Side-chain recognition between a nanobody and gluconokinase

A phenylalanine on a loop of bacterial gluconokinase, the target, lay among several residues of a designed nanobody, the binder. The same site included a cluster of aspartates and a methionine-bearing helix that ran into another loop. All structures and outcomes described here were computed predictions, and none was tested by experiment.

Target sequence: MLNTSKVFVVMGISGTGKSTVGKMLAKKLKINFYDGDDFHPKENIQKMSTGKALNDEDRHGWLVELNTLAKKQKFMGAVIACSALKQKYRDTLAQDMGTDLIFVHLEGSFELVKSRLENRKGHFMPVKLLQSQFDSLEPPKDAITVSVAENPDKILKAILKKLSISDKQSG

Starting binder sequence: QVQLVESGGGLVQAGGSLRLSCAASGSIADVLLMGWYRQAPGKQRELVAAITRKDTLIYADSVKGRFTLSRDNAKNTVYLQMNSLKPEDTAVYYCNVNEGESYWGQGTQVTVSS

Predicted structure:
Amino acid sequence: MLNTSKVFVVMGISGTGKSTVGKMLAKKLKINFYDGDDFHPKENIQKMSTGKALNDEDRHGWLVELNTLAKKQKFMGAVIACSALKQKYRDTLAQDMGTDLIFVHLEGSFELVKSRLENRKGHFMPVKLLQSQFDSLEPPKDAITVSVAENPDKILKAILKKLSISDKQSG
Amino acid sequence: QVQLVESGGGLVQAGGSLRLSCAASGSIADVLLMGWYRQAPGKQRELVAAITRKDTLIYADSVKGRFTLSRDNAKNTVYLQMNSLKPEDTAVYYCNVNEGESYWGQGTQVTVSS
Repeated sequence: MLNTSKVFVVMGISGTGKSTVGKMLAKKLKINFYDGDDFHPKENIQKMSTGKALNDEDRHGWLVELNTLAKKQKFMGAVIACSALKQKYRDTLAQDMGTDLIFVHLEGSFELVKSRLENRKGHFMPVKLLQSQFDSLEPPKDAITVSVAENPDKILKAILKKLSISDKQSG
Repeated sequence: QVQLVESGGGLVQAGGSLRLSCAASGSIADVLLMGWYRQAPGKQRELVAAITRKDTLIYADSVKGRFTLSRDNAKNTVYLQMNSLKPEDTAVYYCNVNEGESYWGQGTQVTVSS
């Protein structure tokens, strides 16, 4: 079967394994992986260097950079890791991409993600901030959603199965 | 719980050296920006040195050539080597990690006597 290249955005709460699963998916599909965090514009770096957090206006410019990346990779395919918790963020990421961009939502319970963050050497997220992320999440309607309760290999298998089913039903 | 622990502060004579450490309880490889800030009595907190995710170093002009920032991702630790210290370097030094949200350590006092 000819597999038309797609751009996949692996999204979800911090601690769900977006980079790990994203890299595994990219390797399996033989396309490039990009970490969305590598694409902040210089203005965001400058603001953070003053010790300040980024706001939604700052994130918009970053999301536009990621949309530009997605458009450049449209025919080659790519996997991009980005939390993309709100619908307005996803709308910016998907601008002018149509069906060529697919969101993959890594879903985990608060308790599972909290446990992983407490046991991992990967994130500095306080429990209070983790709760804020869960409160902010607007679950995507049109994403491929997979549970992260399984090990990464099973998560990858579930993603691929749902991609195969989606391809057969789209016409 | 605060996951950033600063150490290495203290009292030192002018011209001396100190090495500050910021130990993180998790990986620092994925953060957007991390580094050191300081606040002297009666002044606002200011950048001292920071390193980006892409390893670009940023130094305040007042410390260039005297201070060196480095990181050890295997130990999840950021270091600030401070040489040729001056009384005007006296301040509380804070470690910061930024992932879009900003996280601060508790601070360590550096006092440079003349």

Residues are numbered sequentially along each chain, not by an antibody scheme. In the starting model, binder Q3, L4, V97 and E99 surrounded target F124. Binder R53, in CDR2, formed salt bridges with target D35 and D38, while binder L32, L33 and Y37 met the region around target M48. Each variant carried substitutions in the best binder so far, called the parent sequence.

With L33Y, R53E and E99M introduced, predicted affinity fell sharply. In the parent sequence, L33 had rested on target M48 and S49, R53 had paired with the aspartates, and E99 had lain against target F124. The variant could not be placed reliably. A glutamate facing aspartates would plausibly be repelled, although the other substitutions may have contributed.

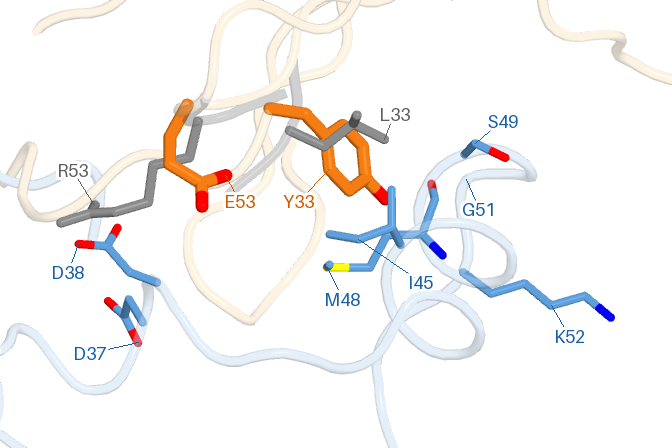
L33Y and R53E laid onto the parent pose near target D37, D38, M48 and S49, with old side chains gray, new ones orange and target residues blue. Only one of the repeated predictions is pictured each time, with dashes for its possible hydrogen bonds; only those that persist from model to model count as bonds in the text.

The pair S27L and R53F was predicted to be strongly destabilizing for binding. Binder S27 had lain against target G122, and no dependable pose remained to show new contacts. Phenylalanine cannot reproduce the salt bridges of arginine, which offered a likely explanation.

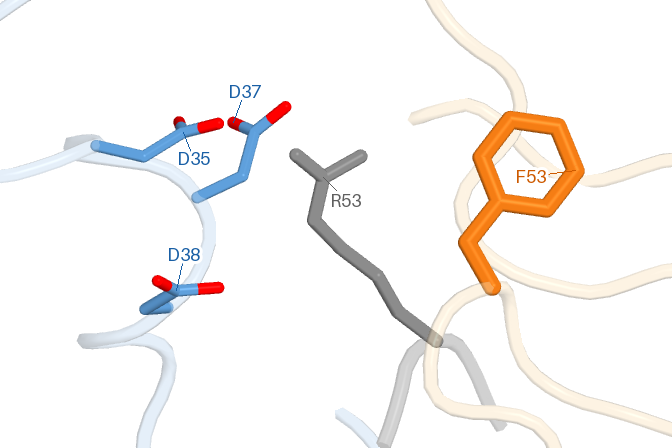
R53F with target D35, D37 and D38.

A variant carrying K54R, L57I and S102P was modelled as a tighter binder than the parent sequence. Binder S102 had hydrogen-bonded to the backbone of target G51, whereas proline lay against target G51, K52 and A53, suggesting that its rigid ring fitted this loop. Binder R54 lost the lysine's hydrogen bond to the target D38 backbone, and position 57 made no lasting contact in either form. Elsewhere, binder Q3 and S27 gained hydrogen bonds to the backbones of target V127 and F124, respectively. No single substitution could be credited, and all three were carried forward.

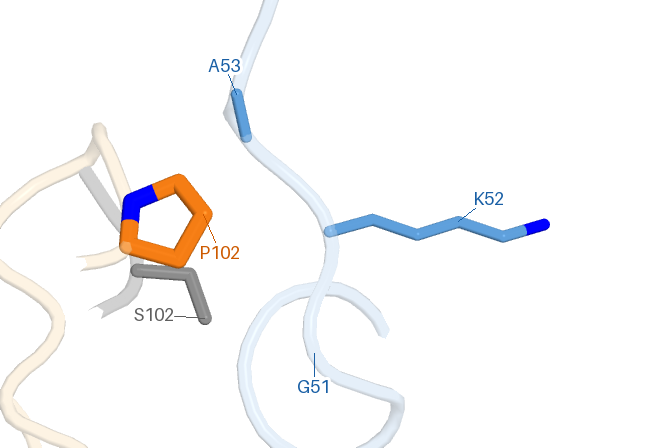
S102P with target G51, K52 and A53.

Relative to this new parent sequence, D30P, R54E and P102L greatly weakened the predicted association. Binder D30 and R54 had only grazed target H123 and D38, while P102 had fitted against the target G51 loop. No trustworthy pose emerged. A constrained CDR1 backbone, an acid near target D38 and loss of the proline ring at 102 were all possible causes.

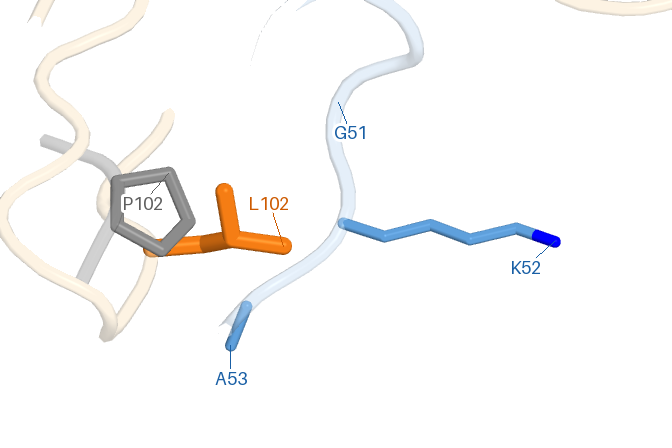
P102L with target G51, K52 and A53.

With I28G, T52P and Y103S in place, computed affinity dropped steeply. Binder Y103 had lain against target F124 and P126, but serine only brushed target P126 and L129, and binder Q3 lost its contacts with that region. Position 28 remained marginal, while binder P52 gained packing against target I45. The loss of aromatic surface may have outweighed that gain.

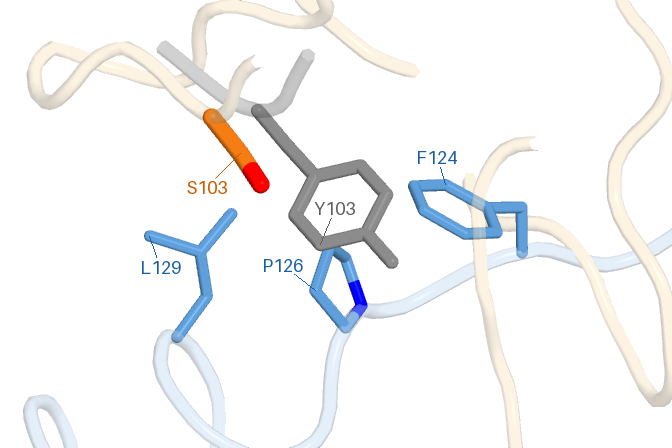
Y103S with target F124, P126 and L129.

The combination I28L, D30G and L33I was computed to destabilize binding severely. Binder I28 and D30 had scarcely reached the target, whereas L33 had sat on target M48 and S49. The variant had no reliable pose to explain the result. Isoleucine's branching near the backbone may have suited the helix poorly, or the substitutions may have reshaped CDR1.

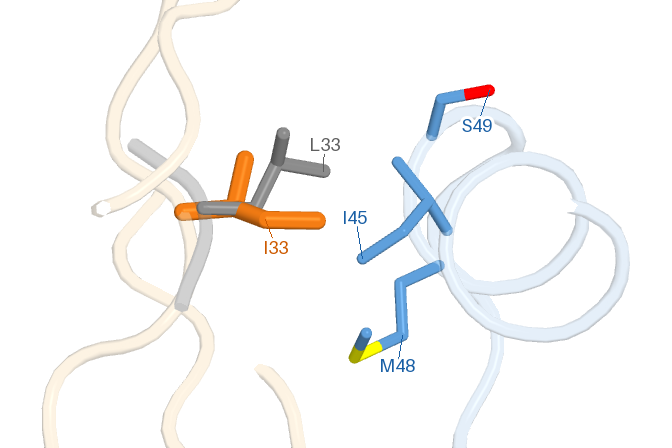
L33I laid onto the parent pose beside target I45, M48 and S49.

The variant with R54K and T56E was expected to bind more tightly than the parent sequence. Where arginine had only grazed target D38, the restored lysine lay against it and again hydrogen-bonded to its backbone. Binder position 56 had no persistent contact before or after. The recovered bond was the more visible explanation, though its effect was not isolated, and both substitutions entered the parent sequence.

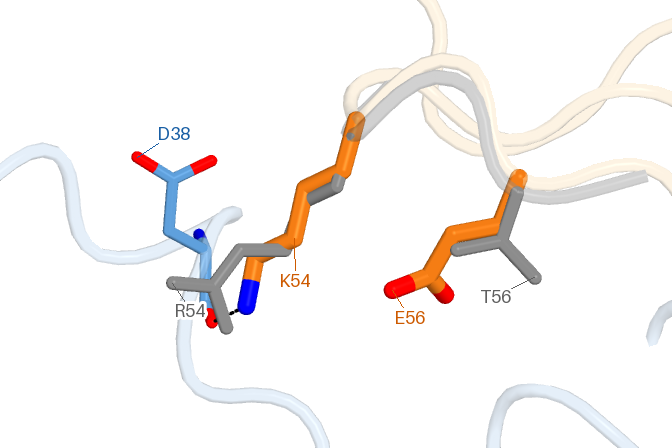
R54K and T56E with target D38.

Against that parent sequence, G26E and P102T weakened the modelled association substantially. Threonine kept only a faint touch on target G51 and A53, and binder E26 just reached target P126, whereas glycine had skimmed target G122 and F124. The binder shifted, drawing its L4 and A24 off target F124. Both target loops thus appeared less well held.

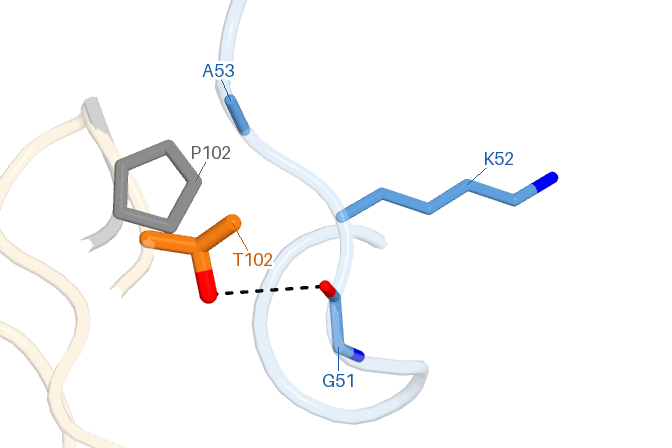
P102T with target G51, K52 and A53.

When V97I, G100S and Y103L were introduced, predicted affinity fell a long way. The local contacts did not explain this. Binder positions 97 and 103 retained their partners, and S100 kept the backbone hydrogen bond to target L54 while adding a bond to target R59. The cost may have arisen elsewhere, since binder S27 and E99 lost hydrogen bonds to target G122 and H123, respectively.

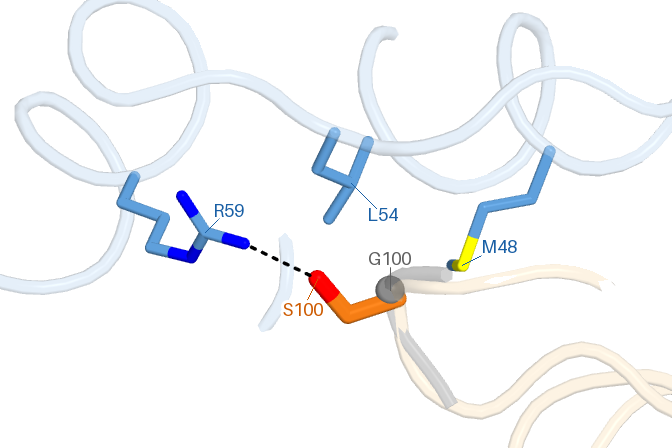
G100S with target M48, L54 and R59.

Together, G26N and E101Q were predicted to destabilize binding. Binder E101 had rested on target L129, but glutamine merely brushed target A53, and binder N26 made only glancing contact with target L117 and M125. Binder A24 left target F124, and binder S27 lost its backbone bonds to target G122 and F124. As with G26E, a larger polar residue at 26 may have disturbed the neighbouring backbone pairing.

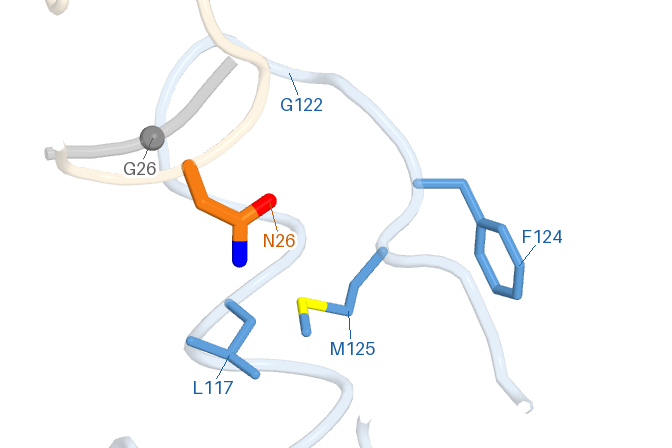
G26N with target L117, G122, F124 and M125.

A variant bearing G26A and S27L was modelled as about level with the parent sequence, which was retained. Alanine added packing against target F124, and leucine lay along target K121 and G122 with both backbone bonds intact. The extra contact brought no evident benefit. This tolerance of S27L also suggested that R53F had been the more damaging member of their earlier pair.

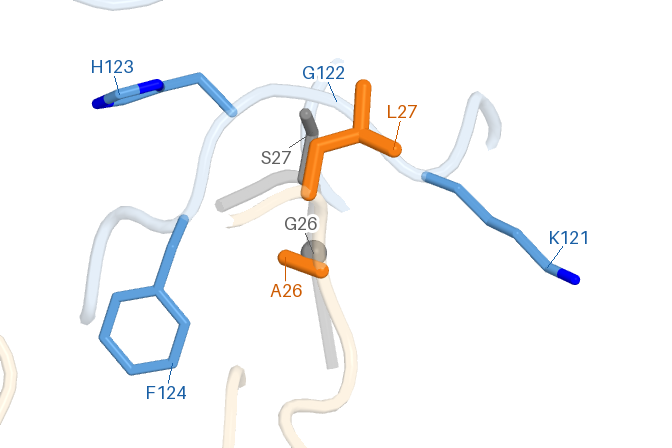
S27L and G26A with target K121, G122, H123 and F124.

Compared with the parent sequence, S27F, K54R and I58L made the predicted association much weaker. The pose moved, binder F27 lay on target L129 instead of pairing with the loop backbone, and binder L4, A24 and V97 all left target F124. Arginine at 54 again lacked the bond to target D38, while position 58 stayed peripheral. The bulky ring may have favored a different, poorer placement.

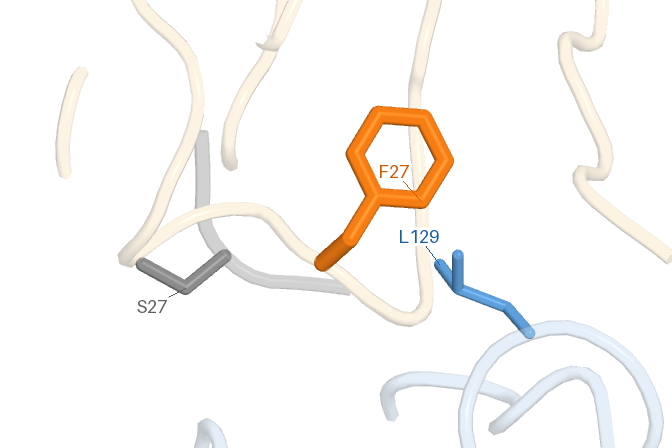
S27F beside target L129, with the old binder laid onto the new pose.

With R53H and K54A introduced, computed affinity fell. Binder R53 had by now formed salt bridges with target D35, D37 and D38. Histidine kept contact with the latter two and hydrogen-bonded to target D38, but made no salt bridge, and alanine lost the lysine's contacts. A polar ring apparently offered only partial compensation for two positive charges at this acidic patch.

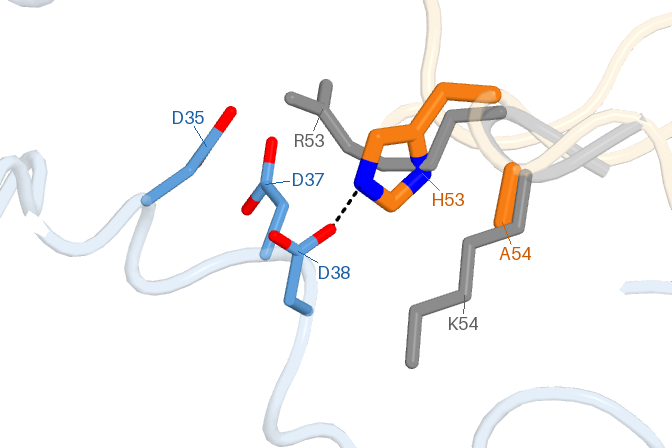
R53H and K54A with target D35, D37 and D38.

The set D30N, N98V and G100S was predicted to be highly destabilizing for binding. Binder D30 had been marginal, but N98 had touched target M48 and hydrogen-bonded to the target K52 backbone, and G100 had paired with target L54. No credible pose was obtained. Valine cannot form a side-chain hydrogen bond, although G100S, shared with an earlier unfavorable variant, was also suspect.

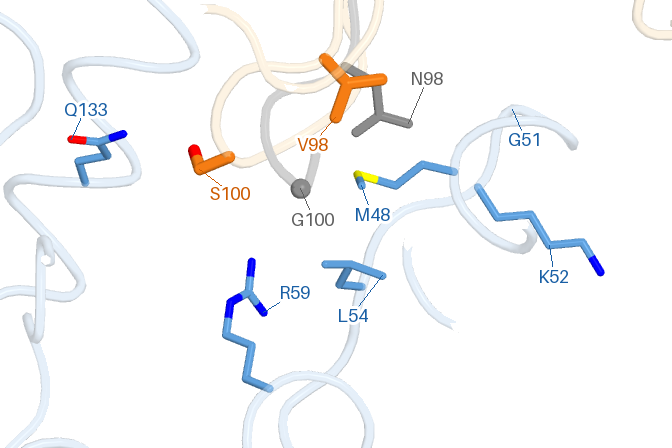
G100S and N98V laid onto the parent pose near target M48, K52, L54 and R59.

The variant with S27D and D30L was expected to bind about as well as the parent sequence, and was not adopted. Aspartate preserved the backbone bonds to target G122 and F124, and leucine only grazed target H123, much as its predecessor had. Bonding through the main chain probably explained why position 27 accepted side chains as unlike as aspartate and leucine, even if phenylalanine seemed too bulky.

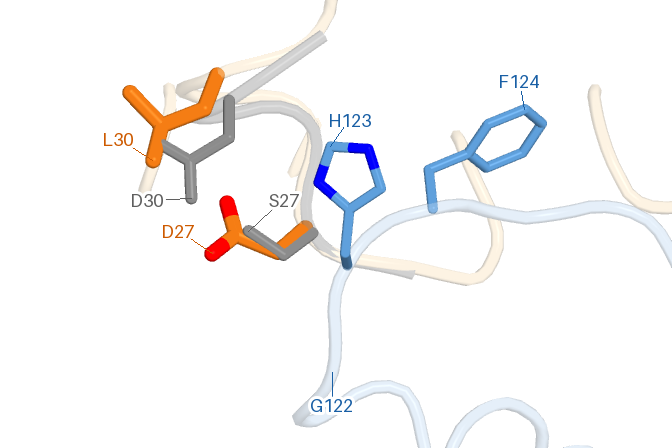
S27D and D30L with target G122, H123 and F124.

Relative to the parent sequence, D30E, L33F and E99D greatly weakened the computed association. Binder F33 retained target S49 but lost target M48, and position 30 remained peripheral. The shorter D99 escaped the like charge of target D37 but gave up a hydrogen bond to target H123. Binder K54 also lost its bond to target D38, so several losses may have combined.

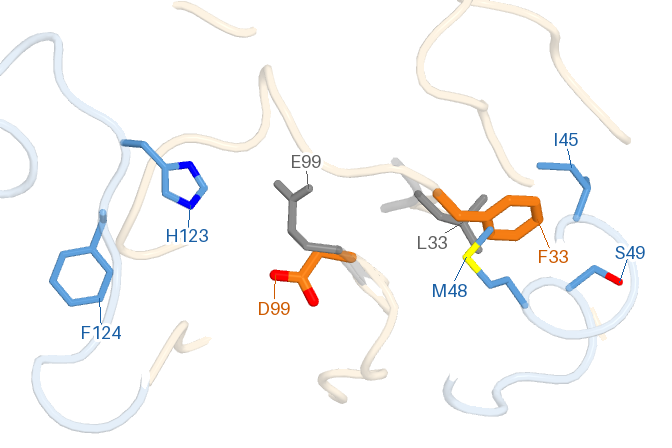
L33F and E99D with target M48, S49, H123 and F124.

The best design overall was the variant produced by R54K and T56E. It differed from the start by T56E, L57I and S102P, had a confidently modelled interface, and was predicted to bind far better.

Final binder sequence: QVQLVESGGGLVQAGGSLRLSCAASGSIADVLLMGWYRQAPGKQRELVAAITRKDEIIYADSVKGRFTLSRDNAKNTVYLQMNSLKPEDTAVYYCNVNEGEPYWGQGTQVTVSS

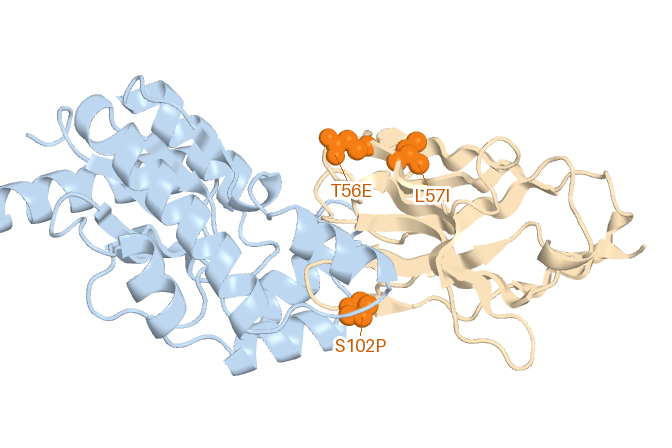
The whole final complex, with the target pale blue, the binder pale orange and the side chains of T56E, L57I and S102P as orange spheres.

The predictions favored a binder that engaged three features together. At target D35, D37 and D38, they favored positive charge, with arginine at binder 53 and lysine at 54. From target M48 to L54, they favored close packing by binder L32, L33, P102 and W104, with hydrogen bonds to the target backbone from binder Y37, N98 and G100. Around target F124, they favored a nonpolar cradle of binder L4, A24, V97 and aromatic Y103, a small residue at 26, and intact backbone pairing at 27.

The changes to avoid were loss or reversal of charge at binder 53 and 54, aromatic or beta-branched residues at 33, larger polar residues at 26, an aromatic ring at 27, and replacement of G100, P102 or Y103. Because every variant combined substitutions, these preferences remained inferences about predicted binding.